How do you cover a greasy helix while satisfying the polar groups around it? That is the problem posed by this site on a PucR C-terminal helix-turn-helix domain-containing protein from Arthrobacter. Tryptophans and leucines offer nonpolar surface, while nearby aspartates, arginines and a glutamine need either water or a polar partner.

The target sequence is: MDGRDDIAGILAHDAEQQTDYLVTLRSYLATSGSTSAMAAGLHVHNNTVRYRLACLGKDFCIDLVDPQTRLWLWLRITTMDLAPKATAGLVIH

The starting design is an 88-residue minibinder: SVYEKIEKKLEKAGKKISKARKKRKKAKKDEKKRKKYTIKILKPYISAQEFIIKLLKKRLKDPKFKEIYEKAEENEKKSKEQIKEIKN

The binder's first helix runs past target Thr79, Leu75 and Trp72 toward Asp6. Its second helix also meets target Trp72, and its third lies along target Leu82, Trp74, Leu71 and Gln68. Every structure and binding outcome here comes from computation, with nothing measured. Each step alters the best design so far, which we call the template.

The first step is S18A/K78I. Binder Ser18, in the first helix, hydrogen bonds to target Asp6, while Lys78, in the third, rests against target Gln68. The variant's predicted affinity is similar to the template's, so neither change is kept. Ala18 only grazes the target and Ile78 preserves the Gln68 contact, suggesting that the serine's hydrogen bond matters little here.

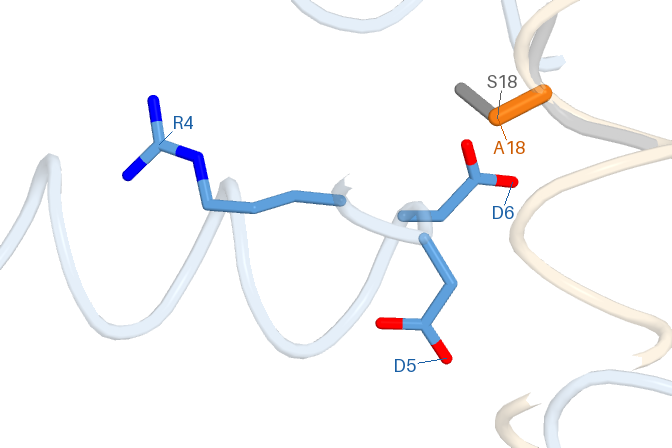
S18A, with the old side chain in gray, the new one in orange, and target Arg4, Asp5 and Asp6 in blue. These views use one predicted model apiece and draw its polar contacts as dashes; the description keeps to bonds found in a majority of the models.

A48R replaces a second-helix alanine that sits against target Trp72. The binder bearing it is predicted to engage the target far less tightly than the template does, and it is dropped. No reliable bound arrangement emerges. A long, charged side chain probably cannot fit where a methyl group met the ring.

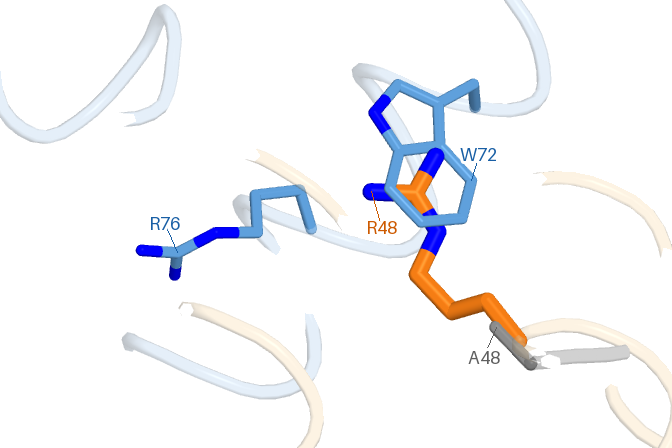
A48R overlaid on the template's pose, with target Trp72 and Arg76.

In the first helix, K22L swaps out a lysine that touches target Cys61. With this change, predicted binding holds steady, and the template stays. Leu22 finds no lasting partner and binder Lys15 loses target Arg4, so both contacts appear dispensable.

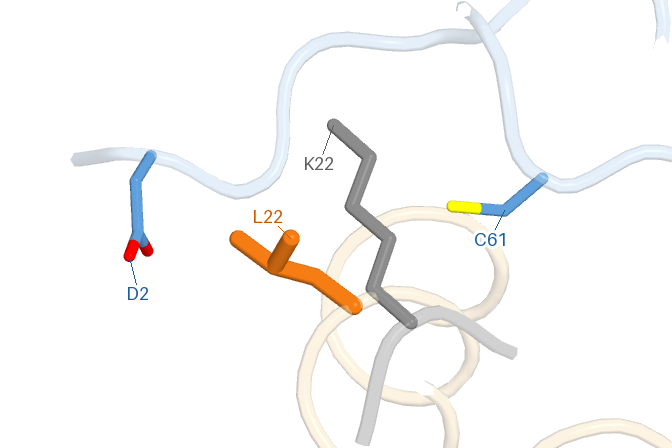
K22L beside target Asp2 and Cys61.

E7R/E11M removes two acids from the same helix: Glu7 lies against target Met80, and Glu11 brushes target Asp5 and Arg76. For modelled binding, the pair is harmful and is discarded. Neither new residue keeps a stable contact. An arginine might be repelled by target Arg76, but the two changes cannot be judged separately.

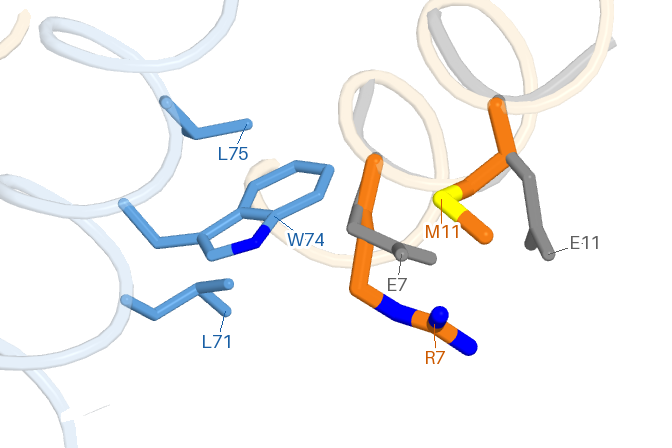
E7R/E11M, with the old binder overlaid on the new pose and target Leu71, Trp74 and Leu75 drawn.

I17Y puts a ring in place of a first-helix isoleucine that leans on target Trp72. Predicted affinity is similar, leaving the template in place. Tyr17 keeps that contact and hydrogen bonds to target Thr69. The binder shifts, however, gaining a salt bridge from its Arg24 to target Asp66 while its Leu10 leaves Trp72. Gains and losses may cancel.

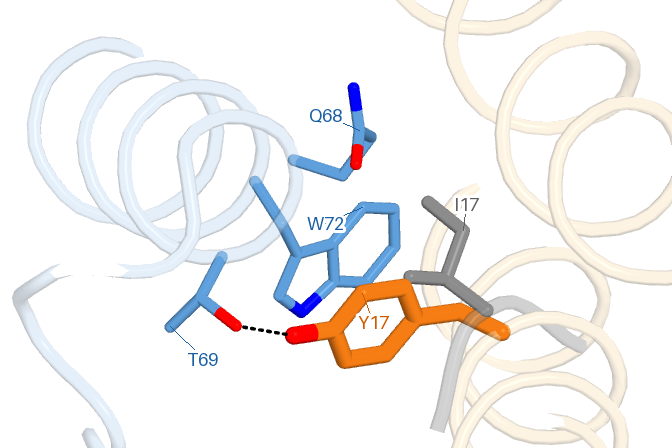
I17Y near target Gln68, Thr69 and Trp72, with the old binder overlaid on the new pose.

Near the start of that helix, E4I replaces a glutamate touching target Pro84. This binder is expected to engage the target about as tightly as the template, and is set aside. Ile4 meets the same proline, and binder Ser18 gains a hydrogen bond to the backbone of target Arg4. Extra nonpolar character seems to buy little at this edge.

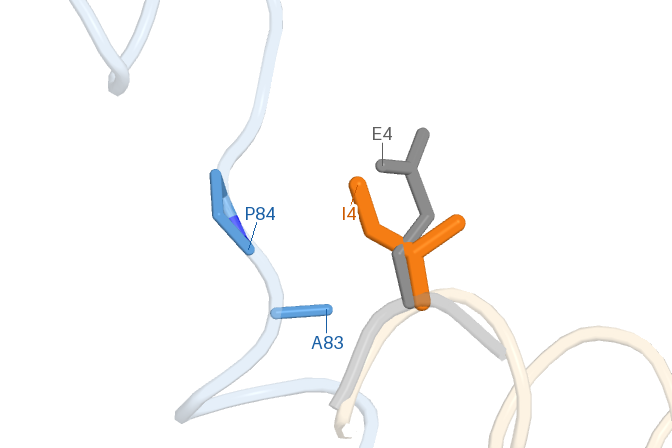
E4I beside target Ala83 and Pro84.

K15Q neutralizes a first-helix lysine lying against target Gly3 and Arg4. Computed binding holds steady, so the lysine stays. Gln15 touches the same loop residues plus target Asp5, which suggests that this contact does not need a positive charge.

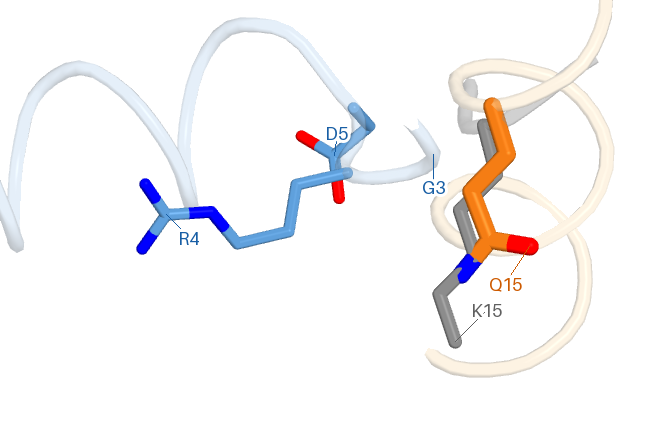
K15Q beside target Gly3, Arg4 and Asp5.

On the third helix, E67M replaces a glutamate resting on target Trp74. For predicted binding, the change is inconsequential, and it is not retained. Met67 rests on the same ring, where the glutamate's methylene groups may already supply enough packing.

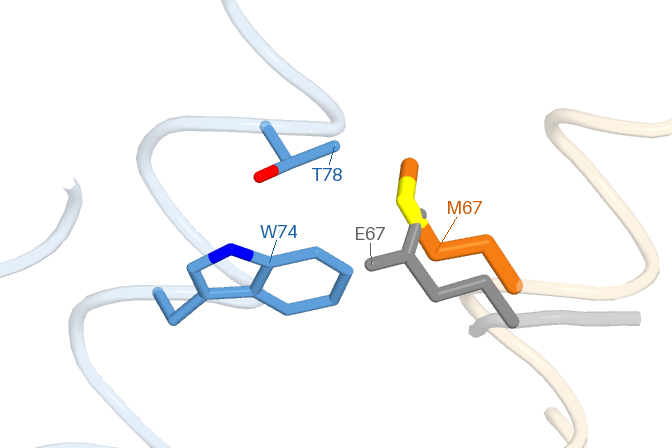
E67M beside target Trp74 and Thr78.

E7V/A72V alters two helices at once. Binder Glu7, in the first, contacts target Met80, and Ala72, in the third, hardly reaches target Leu75. The variant's predicted affinity is higher, and it becomes the template.

Val7 now sits against target Thr79 and Val72 against Leu75. Binder Tyr3 also gains contact with Thr79, and binder Ile52 with Leu75. Binder Tyr45 hydrogen bonds to the backbone of target Trp72, though Ala48 loses touch with that tryptophan. Compact, branched side chains plausibly fill out the nonpolar interface, but neither valine can take the credit alone.

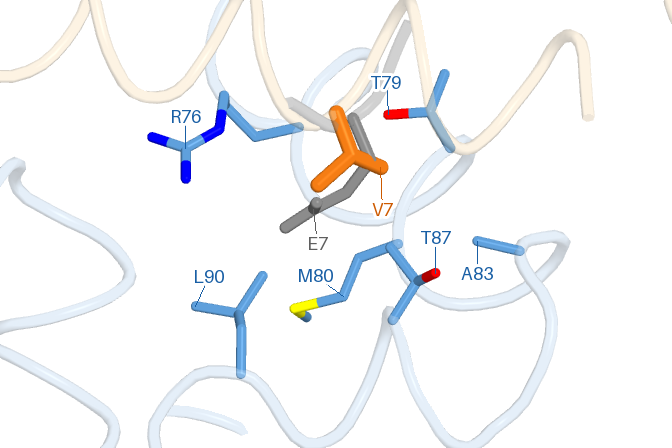
E7V with nearby target residues, including Arg76, Thr79 and Met80.

E11D shortens the first-helix glutamate that skims target Asp5 and Arg76. The resulting binder is predicted to hold the target about as tightly as the new template, and is not adopted. Asp11 forms a salt bridge with Arg76 but also sits near the negative Asp5, so repulsion may offset attraction.

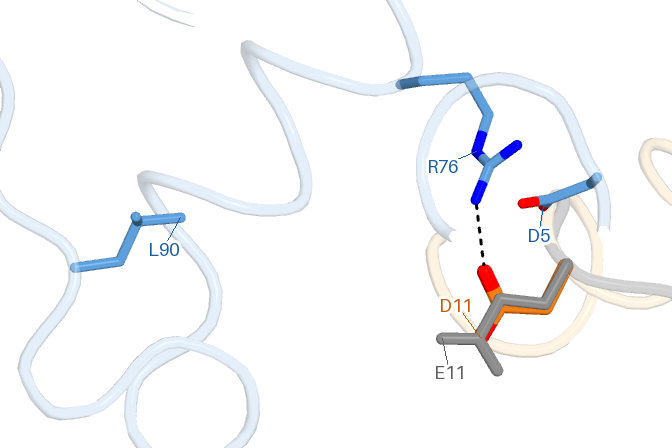
E11D with target Asp5, Arg76 and Leu90.

I6N exchanges a first-helix isoleucine, which presses on target Thr79, for a polar residue of similar size. Predicted binding weakens sharply, and the isoleucine stays. The variant cannot be placed on the target with confidence. Asparagine likely gives up nonpolar packing and introduces an amide that is costly to bury.

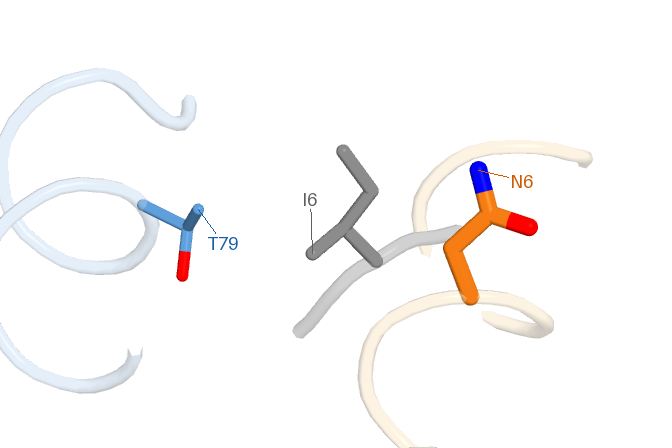
I6N overlaid on the template's pose, with target Thr79.

In the third helix, K64L replaces a lysine lying against target Leu82. The change is harmful to computed binding and is left behind. Leu64 touches both Leu82 and Thr78 on the target, so the contacts do not explain the loss.

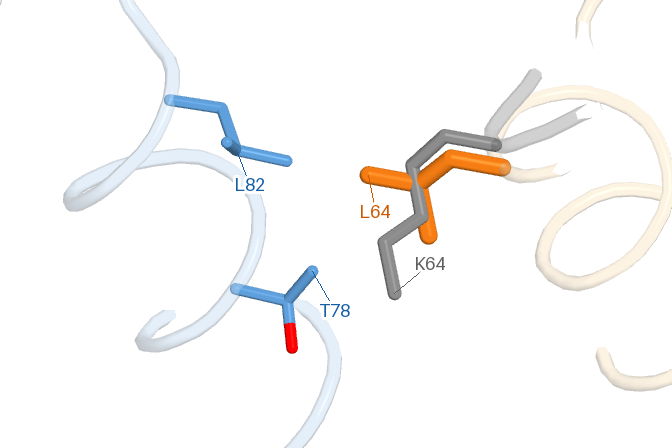
K64L beside target Thr78 and Leu82.

S1E/I17L changes the binder's terminal serine, now just grazing target Pro84, and the isoleucine on target Trp72. Predicted affinity is lower than the template's, and the pair is dropped. Both new residues keep those contacts, but binder Tyr45 loses its hydrogen bond to the Trp72 backbone. Leucine's different branching may disturb that region, although Glu1 could also contribute.

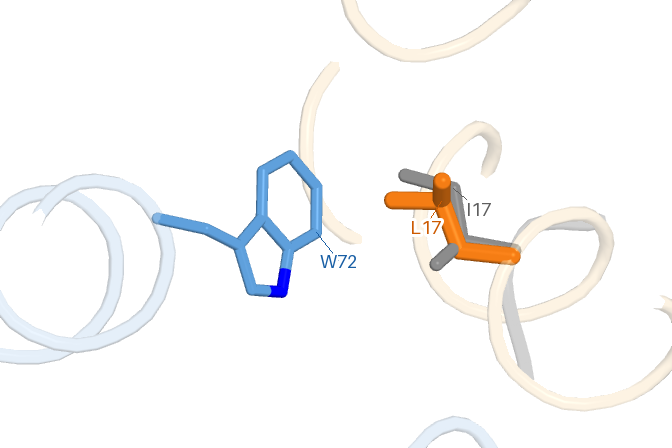
I17L beside target Trp72.

K29G removes the side chain of a binder loop lysine that has no persistent contact with the target. This binder is expected to engage less tightly than the template, so Lys29 remains. Gly29 has no steady partner either, and the contacts offer no explanation. Glycine may loosen the loop that positions the first two helices.

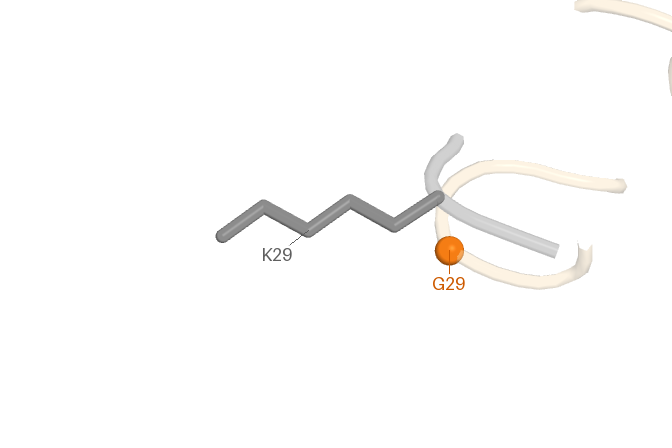
K29G, with the old binder overlaid on the new pose and no target residue close enough to draw.

K64Y returns to the lysine on target Leu82, this time with an aromatic ring. Modelled binding weakens, and the template stands. Tyr64 lies against target Asp81 and hydrogen bonds to its backbone, but the pose shifts. Binder Tyr3 and Val7 leave target Thr79, and binder Arg21 loses its salt bridge to target Asp6, while new contacts form elsewhere. Since leucine also fares worse, lysine's charge or flexibility may suit this position.

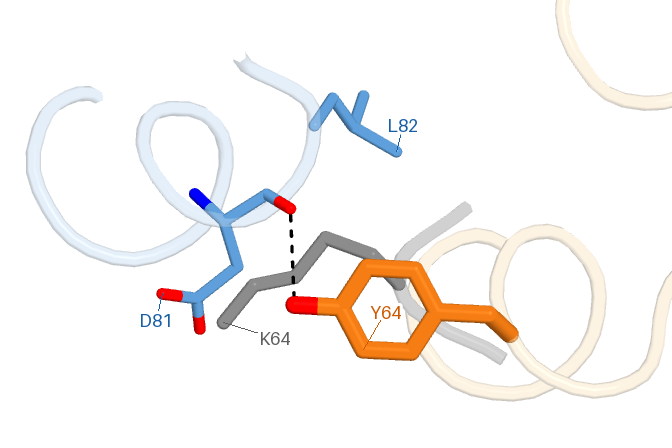
K64Y near target Asp81 and Leu82, with the old binder overlaid on the new pose.

E11Y/A13E changes two first-helix residues: the glutamate brushing target Asp5 and Arg76, and an alanine against target Trp72. The pair makes little difference to predicted binding and is not kept. Tyr11 grazes target His93, and Glu13 has no stable contact. The pose shifts, again costing the Tyr3, Val7 and Arg21 contacts just described. Binder Tyr3 reaching target Met80 and Pro84, and binder Arg24 pairing with target Asp66, may compensate.

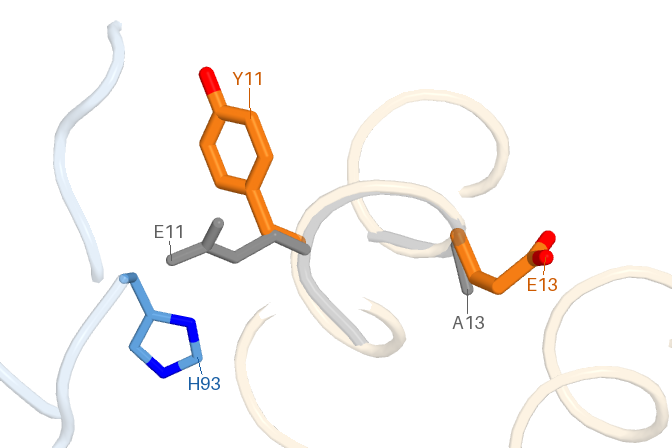
E11Y/A13E with target His93, the old binder overlaid on the new pose.

V72T/Q82S acts on the third helix, where Val72 sits against target Leu75 and Gln82 now only skims target Gln68. The variant's predicted affinity is far lower, and it is discarded. Thr72 scarcely reaches Leu75, Ser82 has no lasting partner, and binder Lys71 leaves target Leu71. Threonine resembles valine in shape, so a hydroxyl in a nonpolar contact is a plausible cause, but the serine may share the blame.

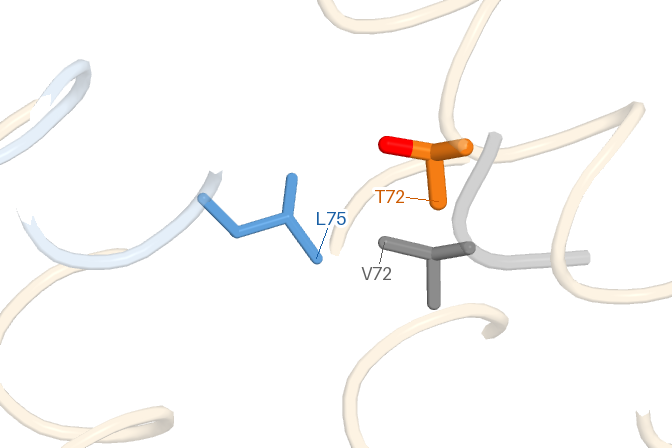
V72T beside target Leu75.

G14Y adds a large ring at a first-helix glycine that lightly touches target Asp5 and Trp72. The binder bearing it is predicted to engage far less tightly, so the glycine stays. No dependable pose is found. The helix probably passes too close to the target here to leave room for tyrosine.

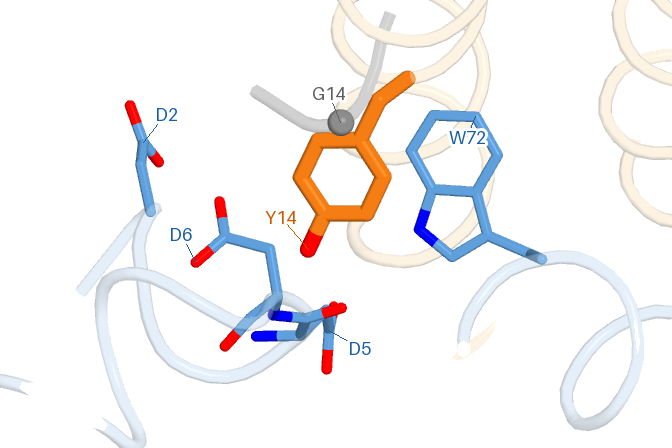
G14Y with target Asp2, Asp5, Asp6 and Trp72.

Q82R puts a longer, positive side chain in place of the third-helix glutamine that skims target Gln68. With it, predicted binding improves, and the variant becomes the template. Arg82 forms a salt bridge with target Asp66 and a hydrogen bond to Gln68. Binder Asn75 also settles against Gln68, and binder Ser18 hydrogen bonds to the backbone of target Asp6. Arginine's reach and multiple hydrogen bond donors likely let it serve an acid and an amide together.

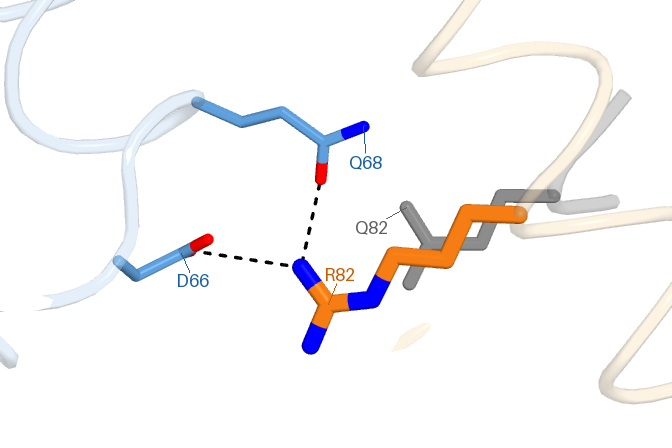
Q82R beside target Asp66 and Gln68.

The best design overall is therefore E7V/A72V/Q82R. It is predicted to bind far better than the starting design, and its interface is modelled with confidence.

Its sequence is: SVYEKIVKKLEKAGKKISKARKKRKKAKKDEKKRKKYTIKILKPYISAQEFIIKLLKKRLKDPKFKEIYEKVEENEKKSKERIKEIKN

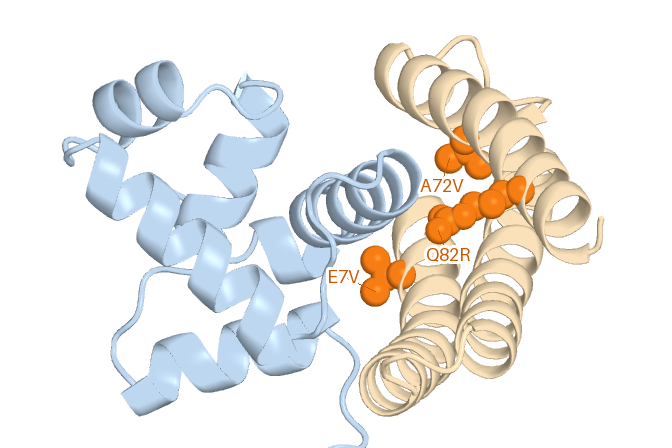
The final complex, with the target in pale blue, the binder in pale orange and the changed side chains as orange spheres.

What, then, does this target want? The predictions favor close, largely nonpolar packing along its tryptophan-bearing helix. Binder Tyr3, Ile6 and Val7 gather around target Thr79. Binder Leu10, Ala13, Ile17 and Tyr45 surround target Trp72, with the tyrosine adding hydrogen bonds to the target's backbone. Binder Leu10, Ile52 and Val72 cover target Leu75. Branched, nonpolar side chains look best at binder positions 6, 7 and 72, though only position 6 is tested alone. At the polar end, the predictions favor arginine at binder position 82, spanning target Asp66 and Gln68.

They argue against bulk at binder Gly14 and Ala48, a polar residue in place of Ile6, leucine or tyrosine in place of Lys64, and glycine at loop position 29. Greasier side chains at binder positions 4, 22 and 67 bring no predicted gain. The favored binder stays small where the helices approach closely, fills the nonpolar gaps with compact side chains, and reaches the target's Asp66 with a long positive one.